A glutamate on one of the target's helices sits amid isoleucines and a valine, offering a binder charge and hydrophobic surface in the same spot. The target is an Immunity 22 family protein from Gammaproteobacteria, possibly a single domain of it, and the binder is a nanobody. All structures and outcomes here are computed, and none has been checked by experiment.

The target sequence: MIQCNSLTDLINLSIDKGDDLNCWIYTNISTWNNSPSSAKFFFIDEDEVYDMADDEVYETENGGYLPLTLRELDLYPWFESGTLVGVIENASITQAPGQNEVDRFIFAANYYREYDDFYDYPDTSA

The starting nanobody, numbered straight along the chain rather than by an antibody scheme: QVQLVESGGGLVQAGGSLRLSCAASGSLSIYFMAGWYRQAPGKQRELVAAIFKRGRIHYADSVKGRFTLSRDNAKNTVYLQMNSLKPEDTAVYYCNVNRLVEYWGQGTQVTVSS

Modelled complex:
Amino acid sequence: MIQCNSLTDLINLSIDKGDDLNCWIYTNISTWNNSPSSAKFFFIDEDEVYDMADDEVYETENGGYLPLTLRELDLYPWFESGTLVGVIENASITQAPGQNEVDRFIFAANYYREYDDFYDYPDTSA
Amino acid sequence: QVQLVESGGGLVQAGGSLRLSCAASGSLSIYFMAGWYRQAPGKQRELVAAIFKRGRIHYADSVKGRFTLSRDNAKNTVYLQMNSLKPEDTAVYYCNVNRLVEYWGQGTQVTVSS
């Protein structure tokens, strides 16, 4: 399990290792929706959870299992690690809506979650 | 900080070719994205092509099939091969690299005469 405590940490980890982690990224969805700069992110390998002792895990509302130490965080699956690398690539184009790199990332991530597709940048010649 | 130096711009007849080069003062392998933007007089700067660390390449629709982006990490250089040039490709072309912070070259002029 890997924990990121900021958007910058999340982006840097995803750039460096996101394609190799092959896991789900978990976050508190309410925190992400209301204050994304305050969100924390957890890369959790399903095989690692499967191998944990029964008293080290808890059952989520959806019948999945997570480490017991994370129970109070109210975590839900947010992105697959490889998908988020694609979102970061989409956000790296300087013509994305937003004022800075982090704001562009938030927009691109929210767009992907709503439409299940990457934002298509308009032709700037118009 | 990295310095980016573009070269290869100039005047060319429509239908012709140019090859732009962008030499970086440091390793390109640390950047998530490297590529080219252009800005024509009276227009907003627009993306031409970008290459990502994992090797994926994105082209603007207006240049697909005519332009080819490549990277030589041993030389810390990004290339833009521009074929079948049109007067609408006339612009200042800027090299760009990105990892949360953007670095830009000074630009090189490309002029395509009809």
């Amino acid at each position: 399990m890997i924990q990121c405590n900021s958007l910058t940490d999340l982006i840097n980890l995803s750039i460096d290792k996101g394609d190799d982690l092959n896991c789900w990224i978990y976050t508190n969805i309410s925190t992400w929706n209301n204050s994304p700069s305050s969100a924390k992110f957890f890369f959790i390998d399903e095989d690692e959870v499967y191998d944990m002792a029964d008293d080290e895990v808890y059952e989520t509302e959806n019948g999945g299992y997570l480490p017991l130490t994370l129970r109070e965080l109210d975590l839900y699956p947010w992105f697959e690690s490889g998908t988020l690398v694609g979102v970061i690539e989409n956000a790296s184009i300087t013509q994305a809506p937003g004022q800075n790199e982090v704001d562009r990332f938030i927009f691109a991530a929210n767009y992907y979650r709503e439409y299940d597709d990457f934002y298509d940048y308009p032709d700037t010649s118009a | 900080q990295v310095q980016l130096v573009e070269s290869g711009g100039g005047l060319v007849q429509a239908g012709g070719s140019l090859r732009l080069s962008c030499a970086a003062s440091g390793s390109l392998s640390i950047y998530f994205m490297a590529g080219w933007y252009r800005q024509a007089p009276g227009k907003q700067r627009e993306l031409v092509a970008a290459i990502f660390k994992r090797g994926r390449i994105h082209y603007a629709d207006s240049v697909k099939g005519r332009f080819t982006l490549s990277r030589d990490n041993a030389k810390n250089t990004v290339y833009l091969q521009m074929n079948s040039l049109k007067p609408e490709d006339t612009a200042v072309y800027y090299c760009n690299v990105n990892r949360l912070v953007e670095y830009w070259g000074q630009g090189t002029q490309v002029t395509v005469s009809s």

That glutamate is the target's E89, and the nanobody meets it with CDR1 and CDR2, while CDR3 reaches toward the target's I11 and D16. Every mutation is in the nanobody, and each step is made on, and compared with, the current lead, which at first is the starting design.

What does R54→M do to a CDR2 arginine that forms salt bridges with the target's D19 and E89 and lies against V85 and E89? Predicted binding is about unchanged, and the lead keeps R54. Methionine retains only a contact with D19. The salt bridges appear dispensable here, at least when another long, flexible chain takes the arginine's place.

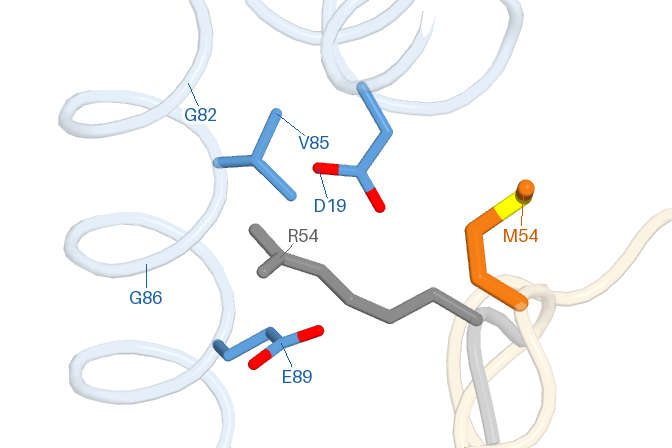
R54→M near the target's D19, V85 and E89, with the old side chain gray, the new one orange and target residues blue. Dashes in these pictures mark polar contacts in a single prediction; the discussion ignores those that don't recur across predictions.

R99 in CDR3 pairs with the target's D16, so what follows from R99→G? The mutation is predicted to impair binding and is dropped. The nanobody can no longer be placed reliably on the target. Glycine removes the positive charge and may loosen the loop, and either could be responsible.

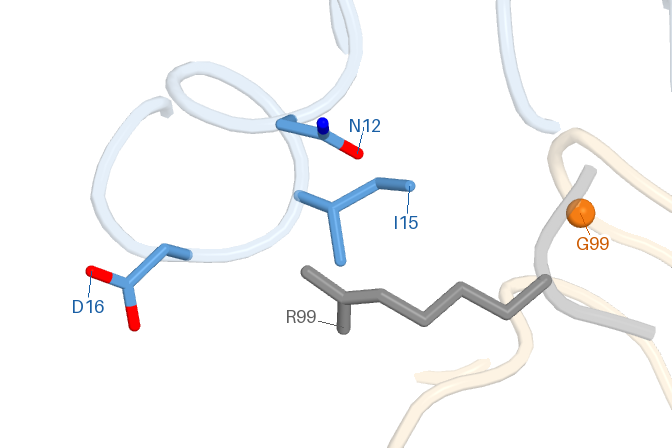
R99→G with the target's N12, I15 and D16.

How does F52→M + R54→G + N98→Y fare, given that F52 rests on the target's E89, R54 bridges to D19 and E89, and N98 in CDR3 grazes S92 and E101? The combination is predicted to impair binding, and no dependable complex emerges. It removes a ring and a charge from CDR2 while adding bulk to CDR3, so the blame cannot be assigned.

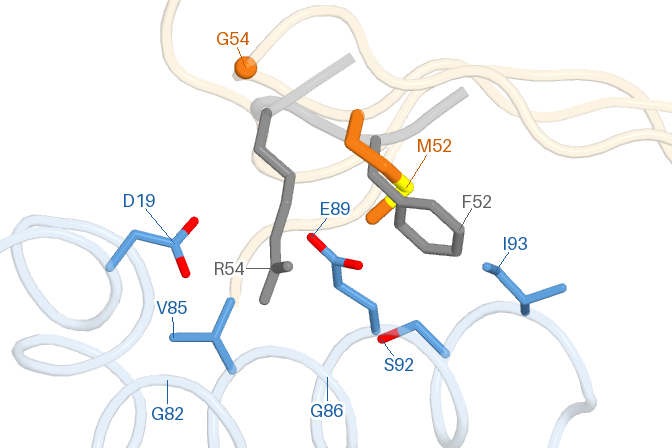
R54→G + F52→M with the target's D19, V85, E89 and I93.

What about L100→F, at a CDR3 leucine that touches the target's I11 and E101? The model predicts that it impairs binding, and it leaves the binding position uncertain. Both side chains are hydrophobic, which suggests that the broad, flat ring is the wrong size or shape for this spot.

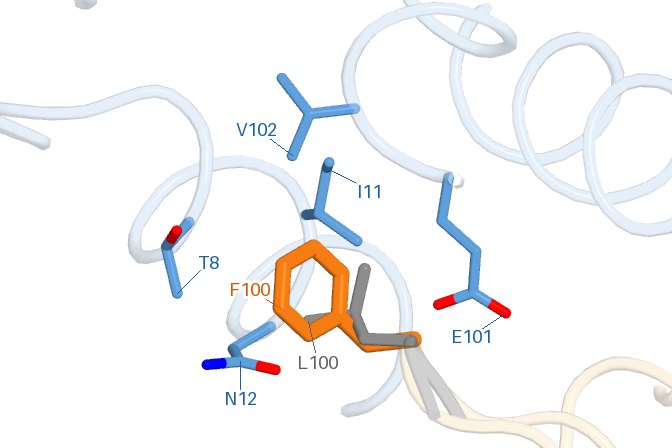
L100→F with the target's T8, I11, N12 and E101.

F32 in CDR1 nestles among the target's I15, I88, E89 and S92, R54 pairs with D19 and E89, and L100 meets I11 and E101, so what comes of F32→Y + R54→H + L100→Y? This step is predicted to impair binding severely, with no trustworthy placement. A ring at position 100 has already been unfavorable alone, but the hydroxyl at 32 and the shorter side chain at 54 could also contribute.

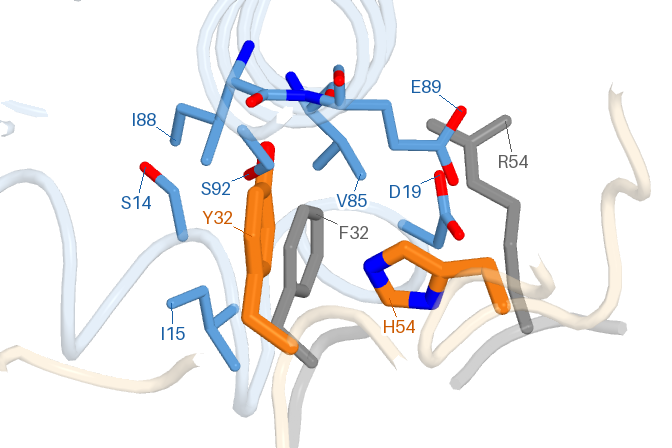
F32→Y + R54→H, laid onto the earlier design's pose, with the target's I15, D19, I88 and E89.

Does N98→D matter, when the asparagine only brushes the target's S92 and E101? Binding is predicted to stay about level, so N98 remains. Aspartate makes no lasting contact, and the nanobody's F32 and M33 both lose touch with S92. Those contacts seem to count for little.

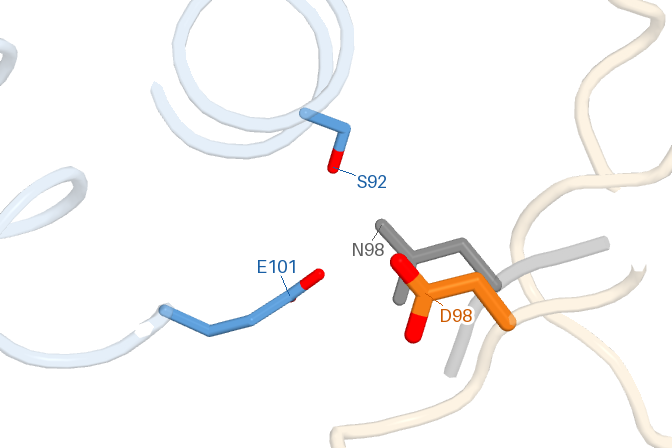
N98→D with the target's S92 and E101.

What happens with M33→F, where the CDR1 methionine leans on the target's S92? A large impairment of binding is predicted, and the complex becomes too uncertain to describe. A rigid ring probably cannot fit where the flexible methionine does.

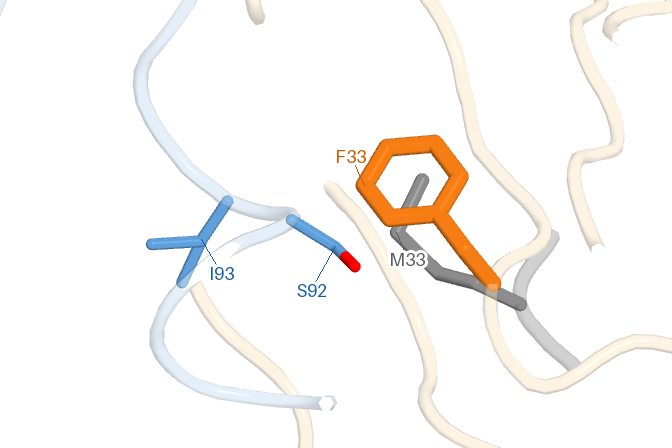
M33→F with the target's S92 and I93.

And M33→H, which replaces that same methionine against the target's S92 with a smaller, polar ring? It too is predicted to impair binding sharply, again without a reliable placement. Since polar and nonpolar rings fare alike, crowding is the likelier explanation. The starting design is still the lead.

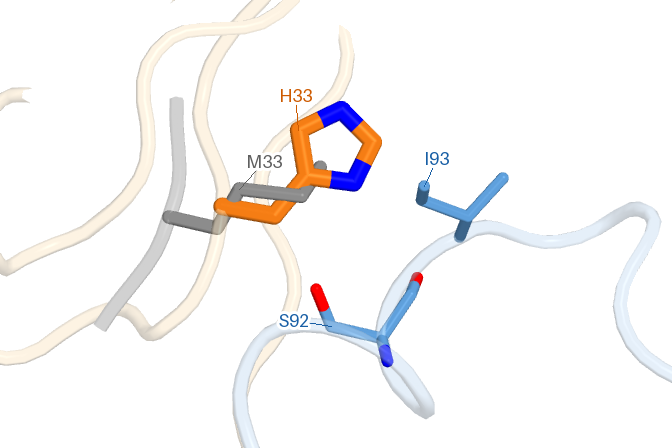
M33→H with the target's S92 and I93.

What is the effect of V101→E, at a CDR3 valine with no steady hold on the target? It is predicted to improve binding and becomes the current lead. The new glutamate makes no steady contact either, and the nanobody's K53 loses its salt bridge to the target's D16. The contacts do not explain the gain.

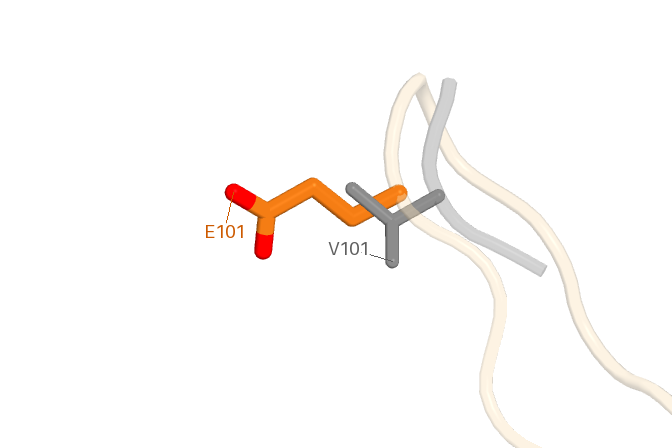
V101→E, with no target residue close enough to be drawn.

I30 in CDR1 also lacks a lasting target contact, so how does I30→D turn out? This mutation is predicted to improve binding and joins V101→E in the lead. The aspartate stays clear of the target as well. An effect on the loop's shape is possible, but nothing at the interface shows a cause.

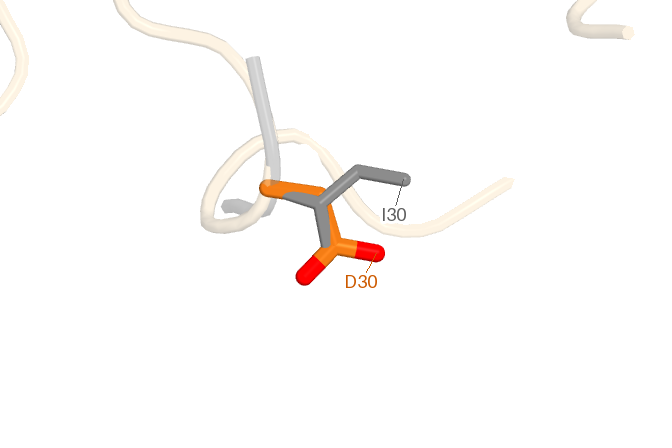
I30→D, with no target residue near enough to appear.

What does M33→F + K53→N + R99→E bring, when M33 touches the target's S92, K53 in CDR2 lies against I15, and R99 contacts I15, hydrogen-bonds to N12 and pairs with D16? Together they are predicted to impair binding greatly, leaving no credible complex. M33→F alone was very damaging in the starting design and may be enough. Glutamate at 99 would also be expected to repel D16, though that effect is not isolated.

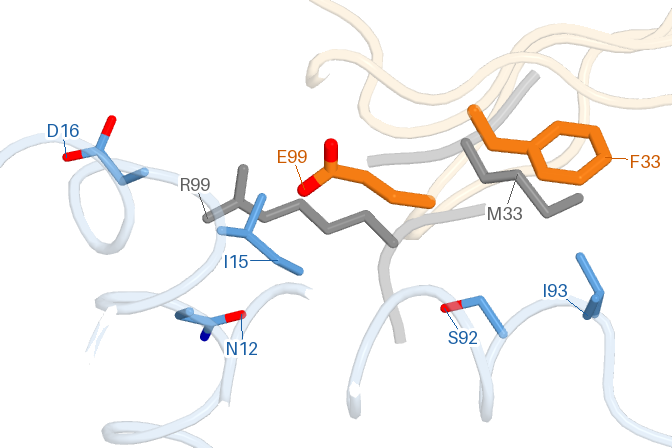
R99→E + M33→F with the target's N12, I15, D16 and S92.

How about F32→Y + R54→Y + R56→N, with F32 among the target's I15, I88, E89 and S92, R54 bridging to D19 and E89, and R56 in CDR2 paired with E89? The set is predicted to impair binding and is discarded. Y32 keeps I15, I88 and E89 and hydrogen-bonds to the backbone of V85. Y54 bonds to the target's backbone from S14 to K17 and touches I15, D19 and V85, while N56 bonds to E89. The new hydrogen bonds may not make up for losing both arginines beside acidic residues.

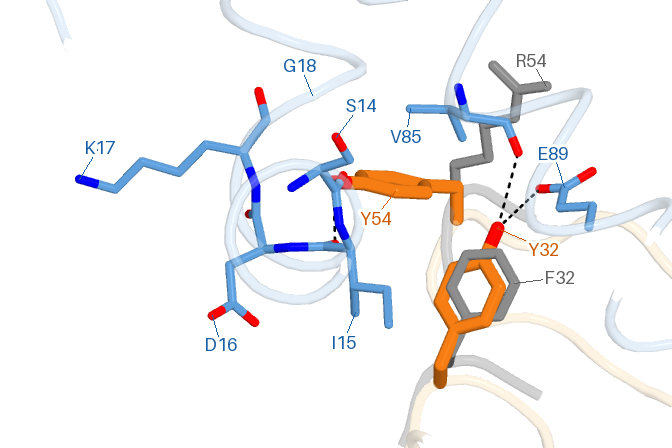
R54→Y + F32→Y with the target's S14, I15, K17, V85 and E89.

H58 in CDR2 rests on the target's I93, so what does H58→G do? The prediction is that it impairs binding, and H58 stays. Glycine does not reach I93, and elsewhere M33 slips off the target's S92 and K53 off I15. The histidine probably both covers I93 and helps seat the nanobody.

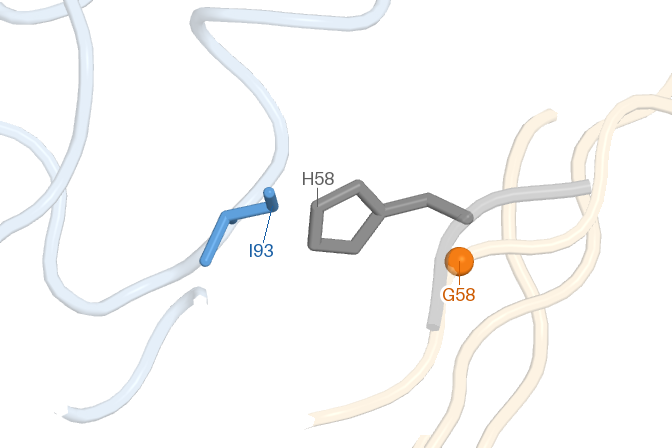
H58→G with the target's I93.

What results from F52→I, where the ring now spans the target's E89 and I93? Binding is predicted to be heavily impaired, and no convincing placement remains. Isoleucine is hydrophobic too, but shorter and branched near the backbone, so this position probably depends on the ring's reach and flat face.

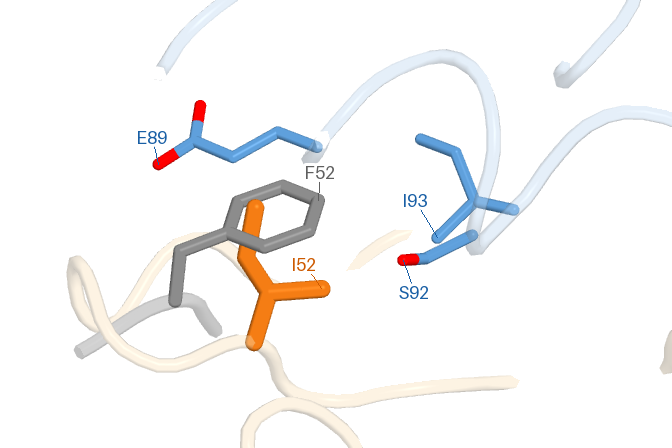
F52→I with the target's E89, S92 and I93.

How does R54→L play out at the arginine that pairs with the target's D19 and E89 and lies along V85? It is predicted to impair binding and is not kept. Leucine touches only D19, and K53 loses the target's I15. Methionine gave up the same salt bridges without a clear cost, so leucine's shorter, branched shape may be the problem, although the two were tried on different leads.

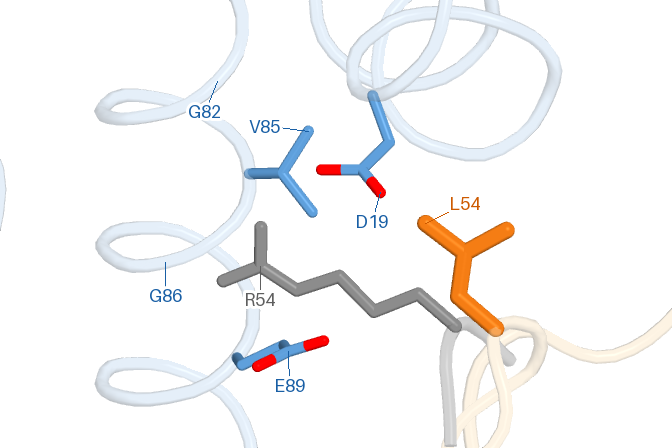
R54→L with the target's D19, V85 and E89.

What of F32→L + A50→Y + E102→R, where F32 sits among the target's I15, I88, E89 and S92, A50 in CDR2 just reaches I93, and E102 in CDR3 skims R104? This combination is predicted to impair binding badly, and the nanobody shifts on the target. L32 keeps I15, I88 and E89, and Y50 presses on I93. R102 touches Q95 and bonds to the backbone of S92, and R54 bonds to that of G82. Meanwhile the nanobody's L47 and H58 lose I93, and K53 loses I15. Tyrosine may be crowding out its neighbors, but no single mutation is isolated.

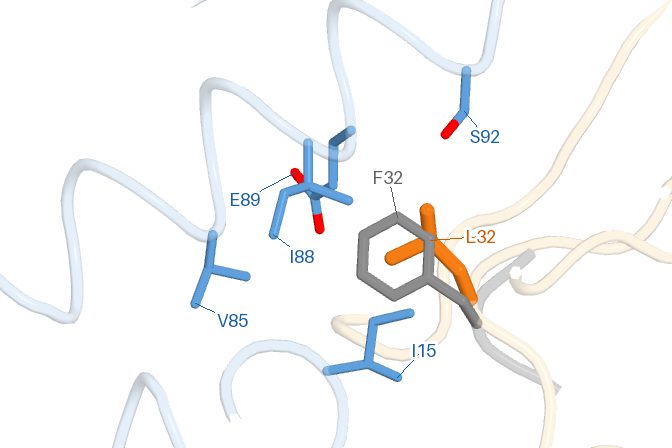
F32→L with the target's I15, V85, I88, E89 and S92.

R56 lies against the target's E89 and forms a salt bridge with it, so where does R56→T lead? It is predicted to improve binding and is carried forward. Threonine still touches E89 and now hydrogen-bonds to it, while the nanobody's F52 gains contact with S92. With R54 already supplying a positive charge, a compact polar side chain may fit better than another arginine.

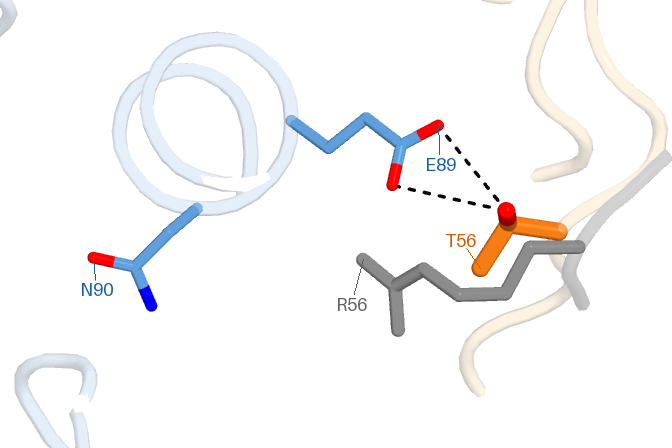
R56→T with the target's E89 and N90.

What does F32→L + M33→S + E102→D do, with F32 on the target's I15, I88 and E89, M33 on S92, and E102 making no steady contact? The trio is predicted to improve binding and enters the lead. L32 holds the same partners as the ring, while S33 and D102 make no lasting contact. F52 loses S92, and T56 no longer lies snugly against E89. Relief of crowding at 33 would fit the results with rings there, but the credit cannot be divided.

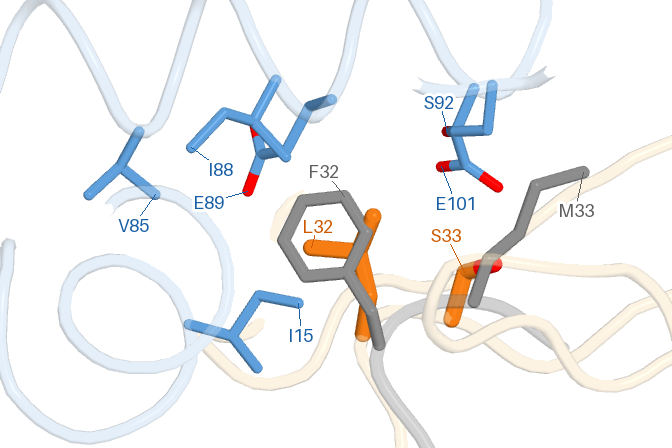
F32→L + M33→S with the target's I15, I88, E89 and S92.

The best design overall carries I30→D + F32→L + M33→S + R56→T + V101→E + E102→D. Its modelled interface is confident, and it is predicted to bind far better than the starting nanobody.

Its sequence: QVQLVESGGGLVQAGGSLRLSCAASGSLSDYLSAGWYRQAPGKQRELVAAIFKRGTIHYADSVKGRFTLSRDNAKNTVYLQMNSLKPEDTAVYYCNVNRLEDYWGQGTQVTVSS

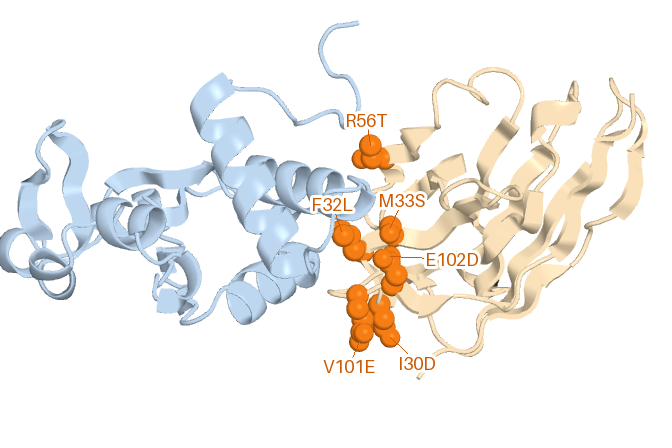
The whole final complex, with the target pale blue, the binder pale orange and side chains that differ from the start as orange spheres.

For this target, the predictions favor well-fitted hydrophobic cover flanked by positive charge. The nanobody's position 32 covers the target's I15, I88 and E89 with leucine or phenylalanine. Position 52 does best with phenylalanine across E89 and I93, with L47 and H58 also resting on I93, and position 100 prefers leucine against I11. R99 engages the target's N12, I15 and D16, joined at D16 by K53. Position 54 suits a long, unbranched side chain, with arginine pairing with D19 and E89, whereas 56 does better with threonine than arginine. Acidic residues at the nanobody's 30 and 101 are favored for reasons the contacts leave open.

The predictions argue against rings at 33 and 100, isoleucine at 52, leucine at 54, and glycine at 58 or 99. They also caution against judging a design by its new contacts, since some variants gain hydrogen bonds and fare worse.